The surface this antibody covers is a small patch on a fungal oxidoreductase from the Eurotiomycetidae. It runs across helical stretches and into a glycine-rich loop, mixing charged side chains with a few nonpolar ones.

The target sequence is: MADSPVWFITGASSGFGTALAEAALKAGNRVIATARNVEKARRELPQIEALGGEWLQLDVTASDVGEKVQRVVQEYGKIDVAINNAGYSLIGAMEDMRYFC

The starting antibody Fv, with heavy and light variable domains, is: VH: EVQLQESGPSLVKPSQTLSLTCSVTGDSITSHIRSWIRKFPGNKLEYMGYILNKGRIYYHPSLKSRISITRDTSKNQYYLQLNSVTTEDTATYYCARGTMEYWGQGTSVTVSS VL: DIVLTQSPATLSVTPGDSVSLSCRASQSVSDHLHWYQQKSHESPRLLIKYANERASGIPSRFSGSGSGTDFTLSINSVETEDFGMYFCQQVYTDSRTFGGGTKLEIK

Predicted complex (target, then binder):
Amino acid sequence: MADSPVWFITGASSGFGTALAEAALKAGNRVIATARNVEKARRELPQIEALGGEWLQLDVTASDVGEKVQRVVQEYGKIDVAINNAGYSLIGAMEDMRYFC
Amino acid sequence: EVQLQESGPSLVKPSQTLSLTCSVTGDSITSHIRSWIRKFPGNKLEYMGYILNKGRIYYHPSLKSRISITRDTSKNQYYLQLNSVTTEDTATYYCARGTMEYWGQGTSVTVSS
Amino acid sequence: DIVLTQSPATLSVTPGDSVSLSCRASQSVSDHLHWYQQKSHESPRLLIKYANERASGIPSRFSGSGSGTDFTLSINSVETEDFGMYFCQQVYTDSRTFGGGTKLEIK
């Protein structure tokens, strides 16, 4: 039986991204939630870490997106679900994530 | 079939350190929040703190100067240390997982001279 | 720190009665509230998670309602095995605070 699914959700510090992260966590999934400003996200959204979620600083337009995604895969062994909620393309990063792991 | 089991001394003298072990079978301790909770005489529950995957740790502010929660992933165990105990630390101590669906059976600890 | 106030402290009933237990939070916890039962010499047993979802194996006579700051656990037609302590817990913040409990006892 596989470990609990690992979800990677961009833009998780506001709106739909937060709601999706909460729902995934309540369903028993592990969630990496990204935000441009993690310290602000922690203060404003205490429930994410309280549910066992983990914040990752990520700017989806930055040159280090691929490196950060690769680090997540190395650390957690997989990403089972990737949600690009930040409204920006993660084509290269998603090629590393979905169903190749 | 996830099971948690507390172990440790049942009697500790005031000013000493209380040390408890939670032994886990049926899953890995690195995949969920791992909690310590205690119940005082008089049926009051206190959430003491947790350790999460990657070593993220929370301690209740009232305990933060005295409490330590650690883990050993190779033994699939996590630990509670409570320093400088007083009779007010007499309680039943529980370990629990995640959303608190899995609890150990509890271990009774008395702090007395 | 979020304080949970449970009322009443003690509720004396006859088997077959229906009861409601209250839990009030000092600030909003959304739906992130759990209910537990604890009988003498046992570990707490999760009854209701996230305000209104029955945990696995919990009889349908137990139900939960509320959101924000006001929450209710209802037990329809109390059975003799239901007597014991009932606790609410908020899981909205890391403090994961418990209420003071309600004792359900036989009249």

Residues are numbered sequentially along each chain, without an antibody numbering scheme. Antibody residues are marked heavy-chain or light-chain, and the rest belong to the target. All structures and binding outcomes here are computational predictions, and none has been measured.

What does light-chain Asp94Ser do to the starting design? This CDR-L3 aspartate hydrogen-bonds to the backbone of target Ala50 and sits close to the negative Glu49. The variant is a better predicted binder and becomes the current lead. Serine only grazes those residues, but heavy-chain Tyr50 and Leu52 now pack on Glu49, with the tyrosine also hydrogen-bonding to it. Relief from charge repulsion probably outweighs the lost backbone bond.

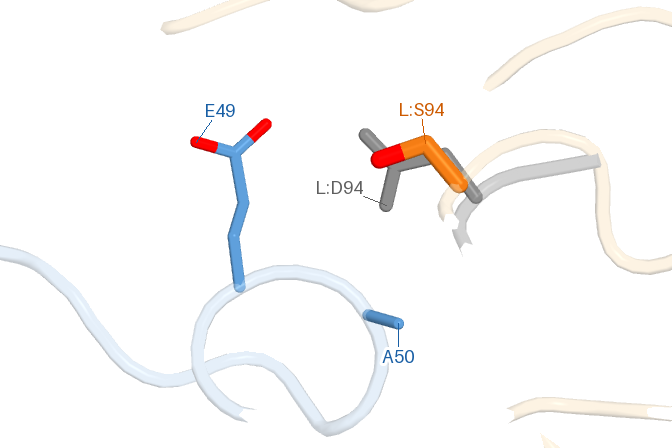
Light-chain Asp94Ser beside target Glu49 and Ala50, with the old side chain gray, the new one orange and target residues blue. Here and below, any dashes link polar atoms that lie close in one sampled model; only those that persist from model to model count as bonds in the text.

How about Ser94Phe at the same light-chain position, where serine just brushes Glu49 and Ala50? The modelled interaction gets much weaker, and no reliable bound arrangement emerges. There are no new contacts to inspect, but a large aromatic ring may not fit where the smaller aspartate and serine do.

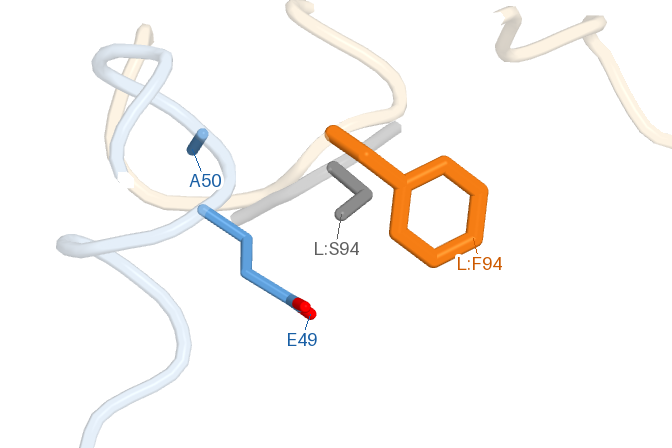
Light-chain Ser94Phe with target Glu49 and Ala50.

What happens with light-chain Tyr92Leu and Ser94Met together? Tyr92 packs on target Pro46 and Gln47 and makes a backbone-to-backbone hydrogen bond with Gln47, while Ser94 makes only glancing contact. This is a far poorer predicted binder, and the model cannot place it with confidence. Losing the ring could matter, as could extra bulk at position 94, but the round cannot separate them.

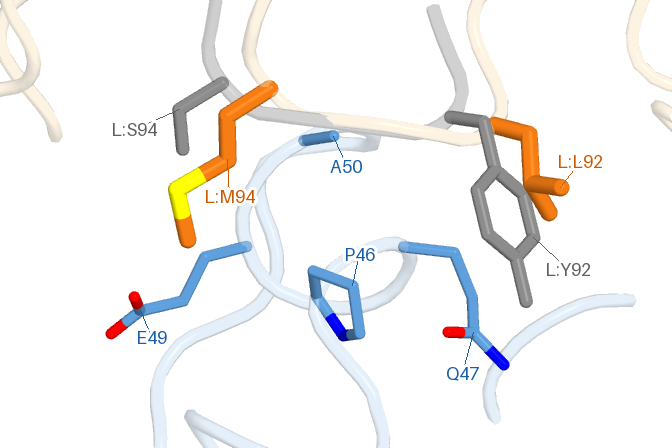
Light-chain Tyr92Leu and Ser94Met with target Pro46, Gln47, Glu49 and Ala50.

And heavy-chain Leu52Ile with light-chain Arg96Phe? The leucine, in CDR-H2, rests against target Glu49, Gly52 and Glu54, and the arginine hydrogen-bonds to the Ala50 backbone. The modelled interaction weakens sharply, leaving the docking uncertain. Phenylalanine's side chain cannot donate that hydrogen bond, and isoleucine branches closer to the backbone than leucine. Either swap could be responsible.

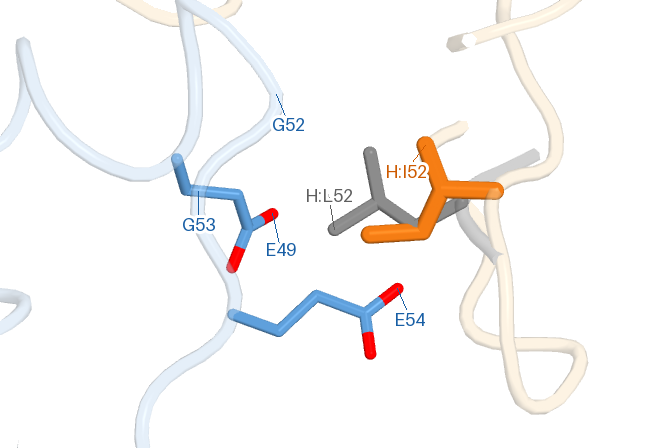
Heavy-chain Leu52Ile, with the variant laid onto the earlier design's pose, near target Glu49, Gly52, Gly53 and Glu54.

What comes of light-chain Val91Glu, which replaces a valine in slight contact with target Ala50? The result is a much poorer predicted binder, again without a trustworthy model of the complex. A longer, charged side chain may be hard to accommodate in this nonpolar spot, or may disturb CDR-L3 itself.

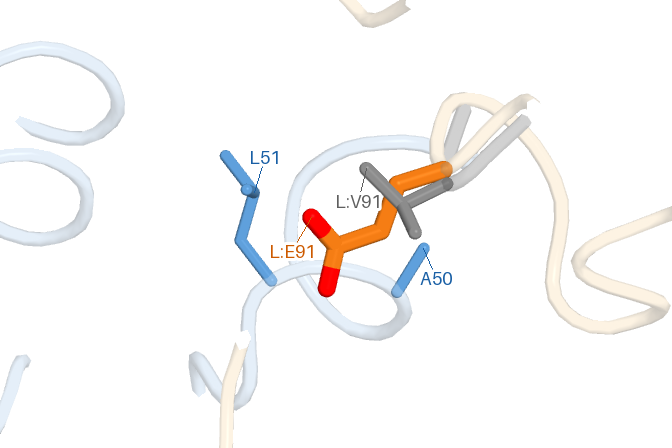
Light-chain Val91Glu with target Ala50 and Leu51.

How do heavy-chain Arg56Lys and Thr99Trp fare? Arg56 forms a salt bridge with target Glu49 and packs on both it and the like-charged Arg42. Thr99, in CDR-H3, has no consistent target contact. The modelled interaction gets weaker. Lysine keeps the salt bridge and stays near Arg42 but loses the packing, and heavy-chain Tyr50 and Leu52 let go of Glu49. Tryptophan does reach Lys26, Ala27 and Gly28. The losses around Glu49 may outweigh that gain, though neither swap is tested alone.

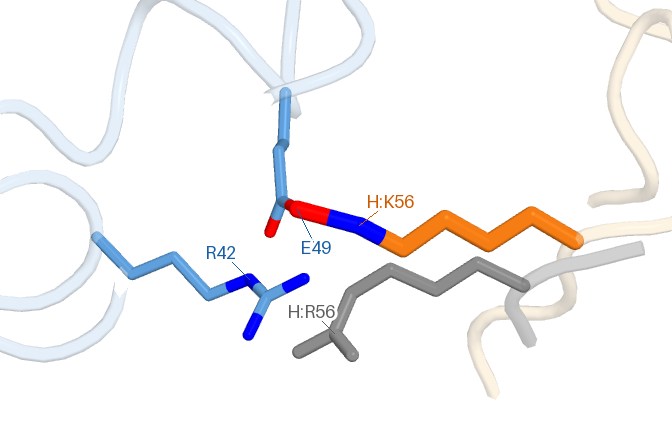
Heavy-chain Arg56Lys with target Arg42 and Glu49.

What about light-chain Tyr50Trp? This CDR-L2 tyrosine lies against target Lys26 and Leu51. The swap gives a poorer predicted binder. Tryptophan packs on the same residues, so the contacts do not explain the drop.

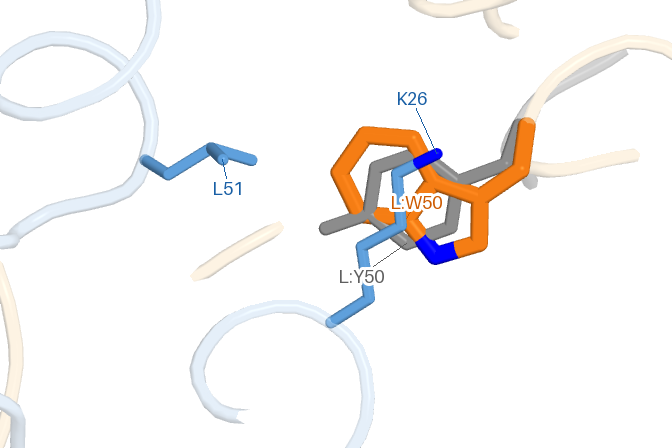
Light-chain Tyr50Trp with target Lys26 and Leu51.

How does light-chain Tyr50Leu compare with that same tyrosine on Lys26 and Leu51? The modelled interaction is weaker than the current lead's. Leucine reaches Lys26 but not Leu51. Light-chain His32 gains a hydrogen bond to Lys26, while heavy-chain Leu52 loses its packing on Gly52 and light-chain Tyr92 its packing on Pro46. With both a larger and a smaller replacement falling short, the site seems to favor tyrosine's particular shape or its hydroxyl.

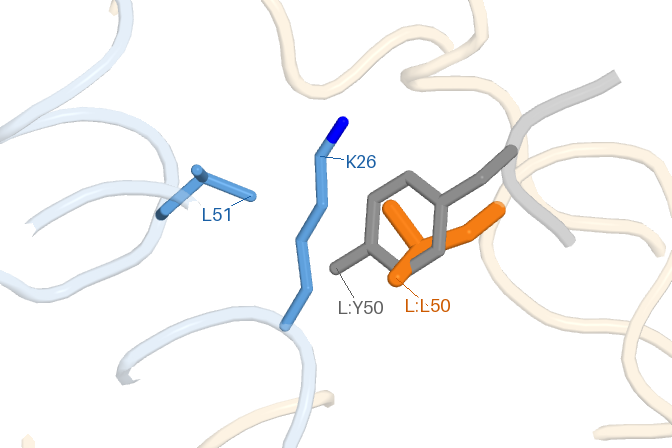
Light-chain Tyr50Leu with target Lys26 and Leu51.

What follows from light-chain Arg96Lys, at the residue that hydrogen-bonds to the Ala50 backbone? It makes a better predicted binder, and the current lead now carries both Ser94 and Lys96 in its light chain. Lysine keeps the hydrogen bond and also packs on Ala50, suggesting that the slimmer donor fits more snugly. The gain comes even though heavy-chain Leu52 no longer packs on Gly52, nor light-chain Tyr92 on Pro46.

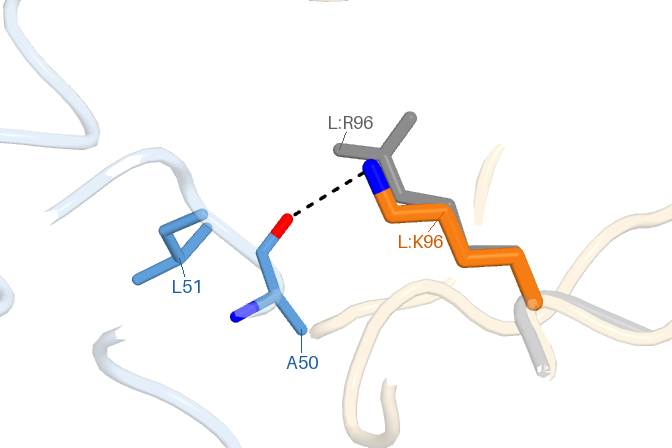
Light-chain Arg96Lys with target Ala50 and Leu51.

Does light-chain His32Phe change anything? The CDR-L1 histidine hydrogen-bonds to target Lys26 and packs on Lys26, Gln47 and Leu51. The modelled interaction stays about the same, so histidine is kept. Phenylalanine gives up the hydrogen bond, retains the packing and adds contact with Glu22. These changes may cancel, or a ring in this spot may be the main thing needed.

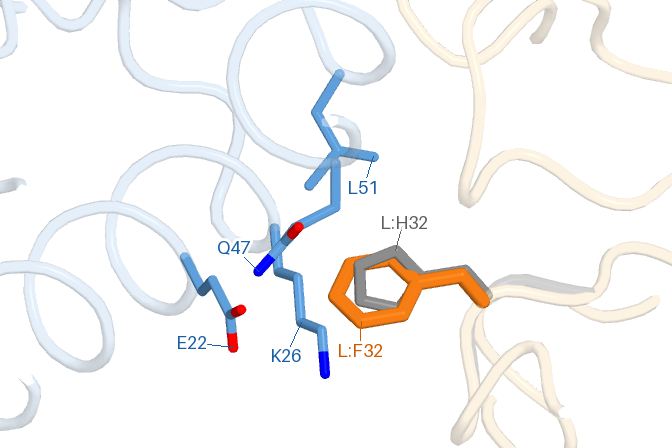
Light-chain His32Phe with target Glu22, Lys26, Gln47 and Leu51.

Where do heavy-chain Ser31Ile and light-chain Val91Gln take the design? The serine skims target Arg30, and the valine skims Ala50. Together the swaps make a far poorer predicted binder. Isoleucine lightly touches Met1 and Ser4, glutamine still grazes Ala50, and the packing on Gly52 and Pro46 even returns, so the contacts offer little explanation. The earlier Val91Glu result casts suspicion on a long polar residue at position 91, but the heavy-chain swap could contribute too.

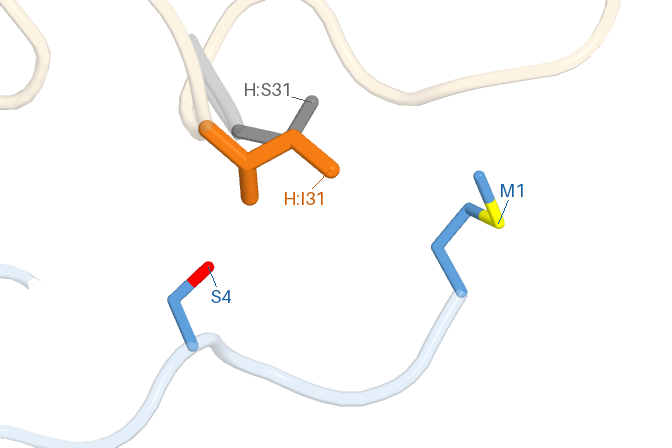
Heavy-chain Ser31Ile, with the old binder laid onto the new pose, near target Met1 and Ser4.

What is the effect of heavy-chain Gly55Arg and Gly98Asn, when neither glycine makes lasting contact with the target? The modelled interaction gets stronger, and both swaps join the current lead. Arg55 forms salt bridges with target Glu54 and Glu75, while Asn98 only brushes Ala50. Nearby, heavy-chain Asn53 hydrogen-bonds to Glu54, Arg56 packs on it, and Leu52 regains Gly52. Heavy-chain Tyr50 and Leu52 lose their earlier contacts with Glu49. Pairing a positive charge with this acidic patch is a plausible reason for the gain, although the round does not isolate either swap.

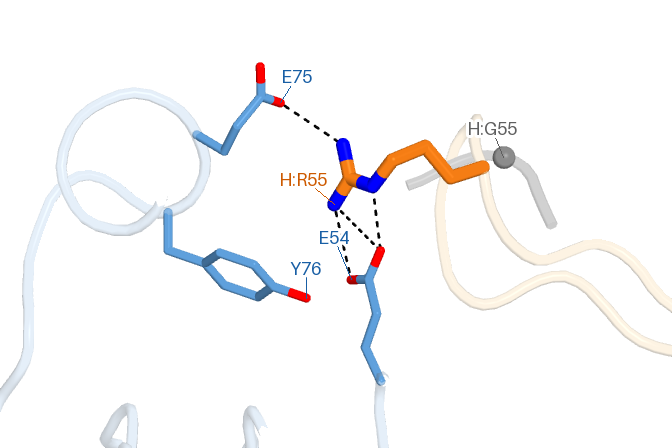
Heavy-chain Gly55Arg with target Glu54, Glu75 and Tyr76.

How does light-chain Tyr92Arg turn out? The tyrosine still packs on Pro46 and Gln47, with its backbone bonded to that of Gln47. This variant is a poorer predicted binder. Arginine preserves the backbone bond and the Pro46 contact but stops packing on Gln47. Light-chain Asp31 also loses its salt bridge to Lys26, and His32 its packing on Leu51. The tyrosine ring may help seat the neighboring CDR-L1 loop as well as covering the target.

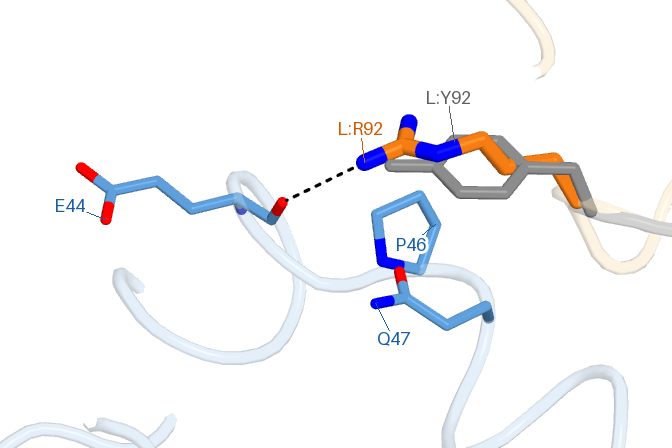
Light-chain Tyr92Arg with target Glu44, Pro46 and Gln47.

What does light-chain Asp31Glu mean for the design, given the aspartate's salt bridge with target Lys26? The modelled interaction is essentially unchanged, and aspartate stays. Glutamate makes no persistent target contact, which suggests the bridge contributes little, perhaps because water competes for these charges.

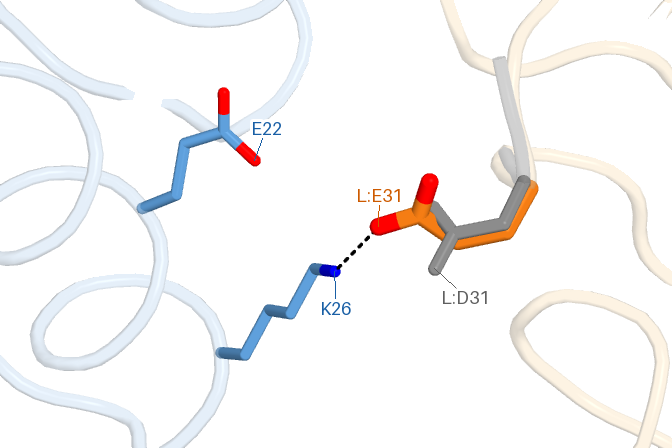
Light-chain Asp31Glu with target Glu22 and Lys26.

And heavy-chain Ile33Val, which shortens a CDR-H1 side chain packed on target Gly52? It is neither a clearly better nor a clearly poorer predicted binder, so the current lead holds. Valine barely reaches Gly52, while heavy-chain Ser31 picks up a hydrogen bond to Asp3. The lost packing may be minor, or offset by that bond.

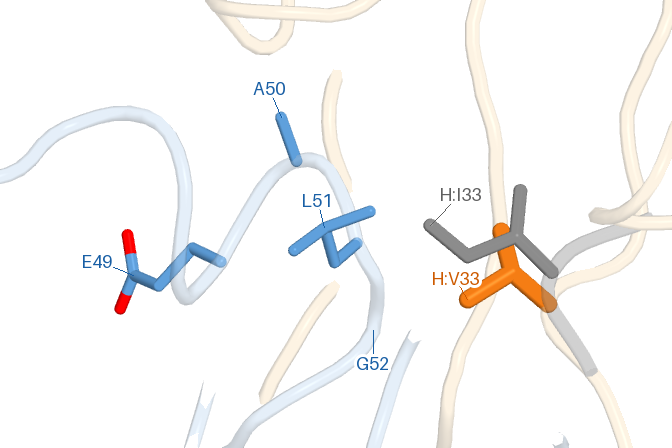
Heavy-chain Ile33Val with target Glu49, Ala50, Leu51 and Gly52.

The best design overall combines light-chain Asp94Ser and Arg96Lys with heavy-chain Gly55Arg and Gly98Asn. It is a far better predicted binder than the start, and its interface is modelled with confidence.

Its sequence is: VH: EVQLQESGPSLVKPSQTLSLTCSVTGDSITSHIRSWIRKFPGNKLEYMGYILNKRRIYYHPSLKSRISITRDTSKNQYYLQLNSVTTEDTATYYCARNTMEYWGQGTSVTVSS VL: DIVLTQSPATLSVTPGDSVSLSCRASQSVSDHLHWYQQKSHESPRLLIKYANERASGIPSRFSGSGSGTDFTLSINSVETEDFGMYFCQQVYTSSKTFGGGTKLEIK

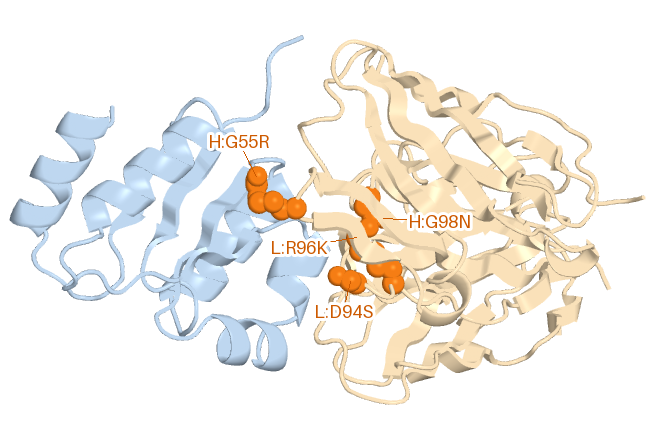
The whole final complex, with the target pale blue, the binder pale orange and side chains that differ from the start shown as orange spheres.

So what does this target want? On its acidic side, the predictions favor positive and hydrogen-bonding partners. In the best design, heavy-chain Arg55 pairs with Glu54 and Glu75, Asn53 bonds to Glu54, and Arg56 packs on Glu49 and Glu54 while bonding to the Glu49 and Gly53 backbones. Heavy-chain Ile33 and Leu52 cover Gly52, and Ser28, Thr30 and Ser31 add hydrogen bonds to Asp3 and Ser4.

Along the helices, the predictions favor rings: light-chain Tyr50 on Lys26 and Leu51, Tyr92 on Pro46 and Gln47, and histidine or phenylalanine at light-chain position 32. Around Ala50, they favor a slim donor at light-chain position 96, a small neutral residue at 94 and valine at 91. Light-chain position 31 and heavy-chain position 33 tolerate the conservative swaps tried. The changes they argue against are negative charge beside Glu49, bulk at light-chain position 94, long polar side chains at 91, and replacing light-chain Tyr50 or Tyr92.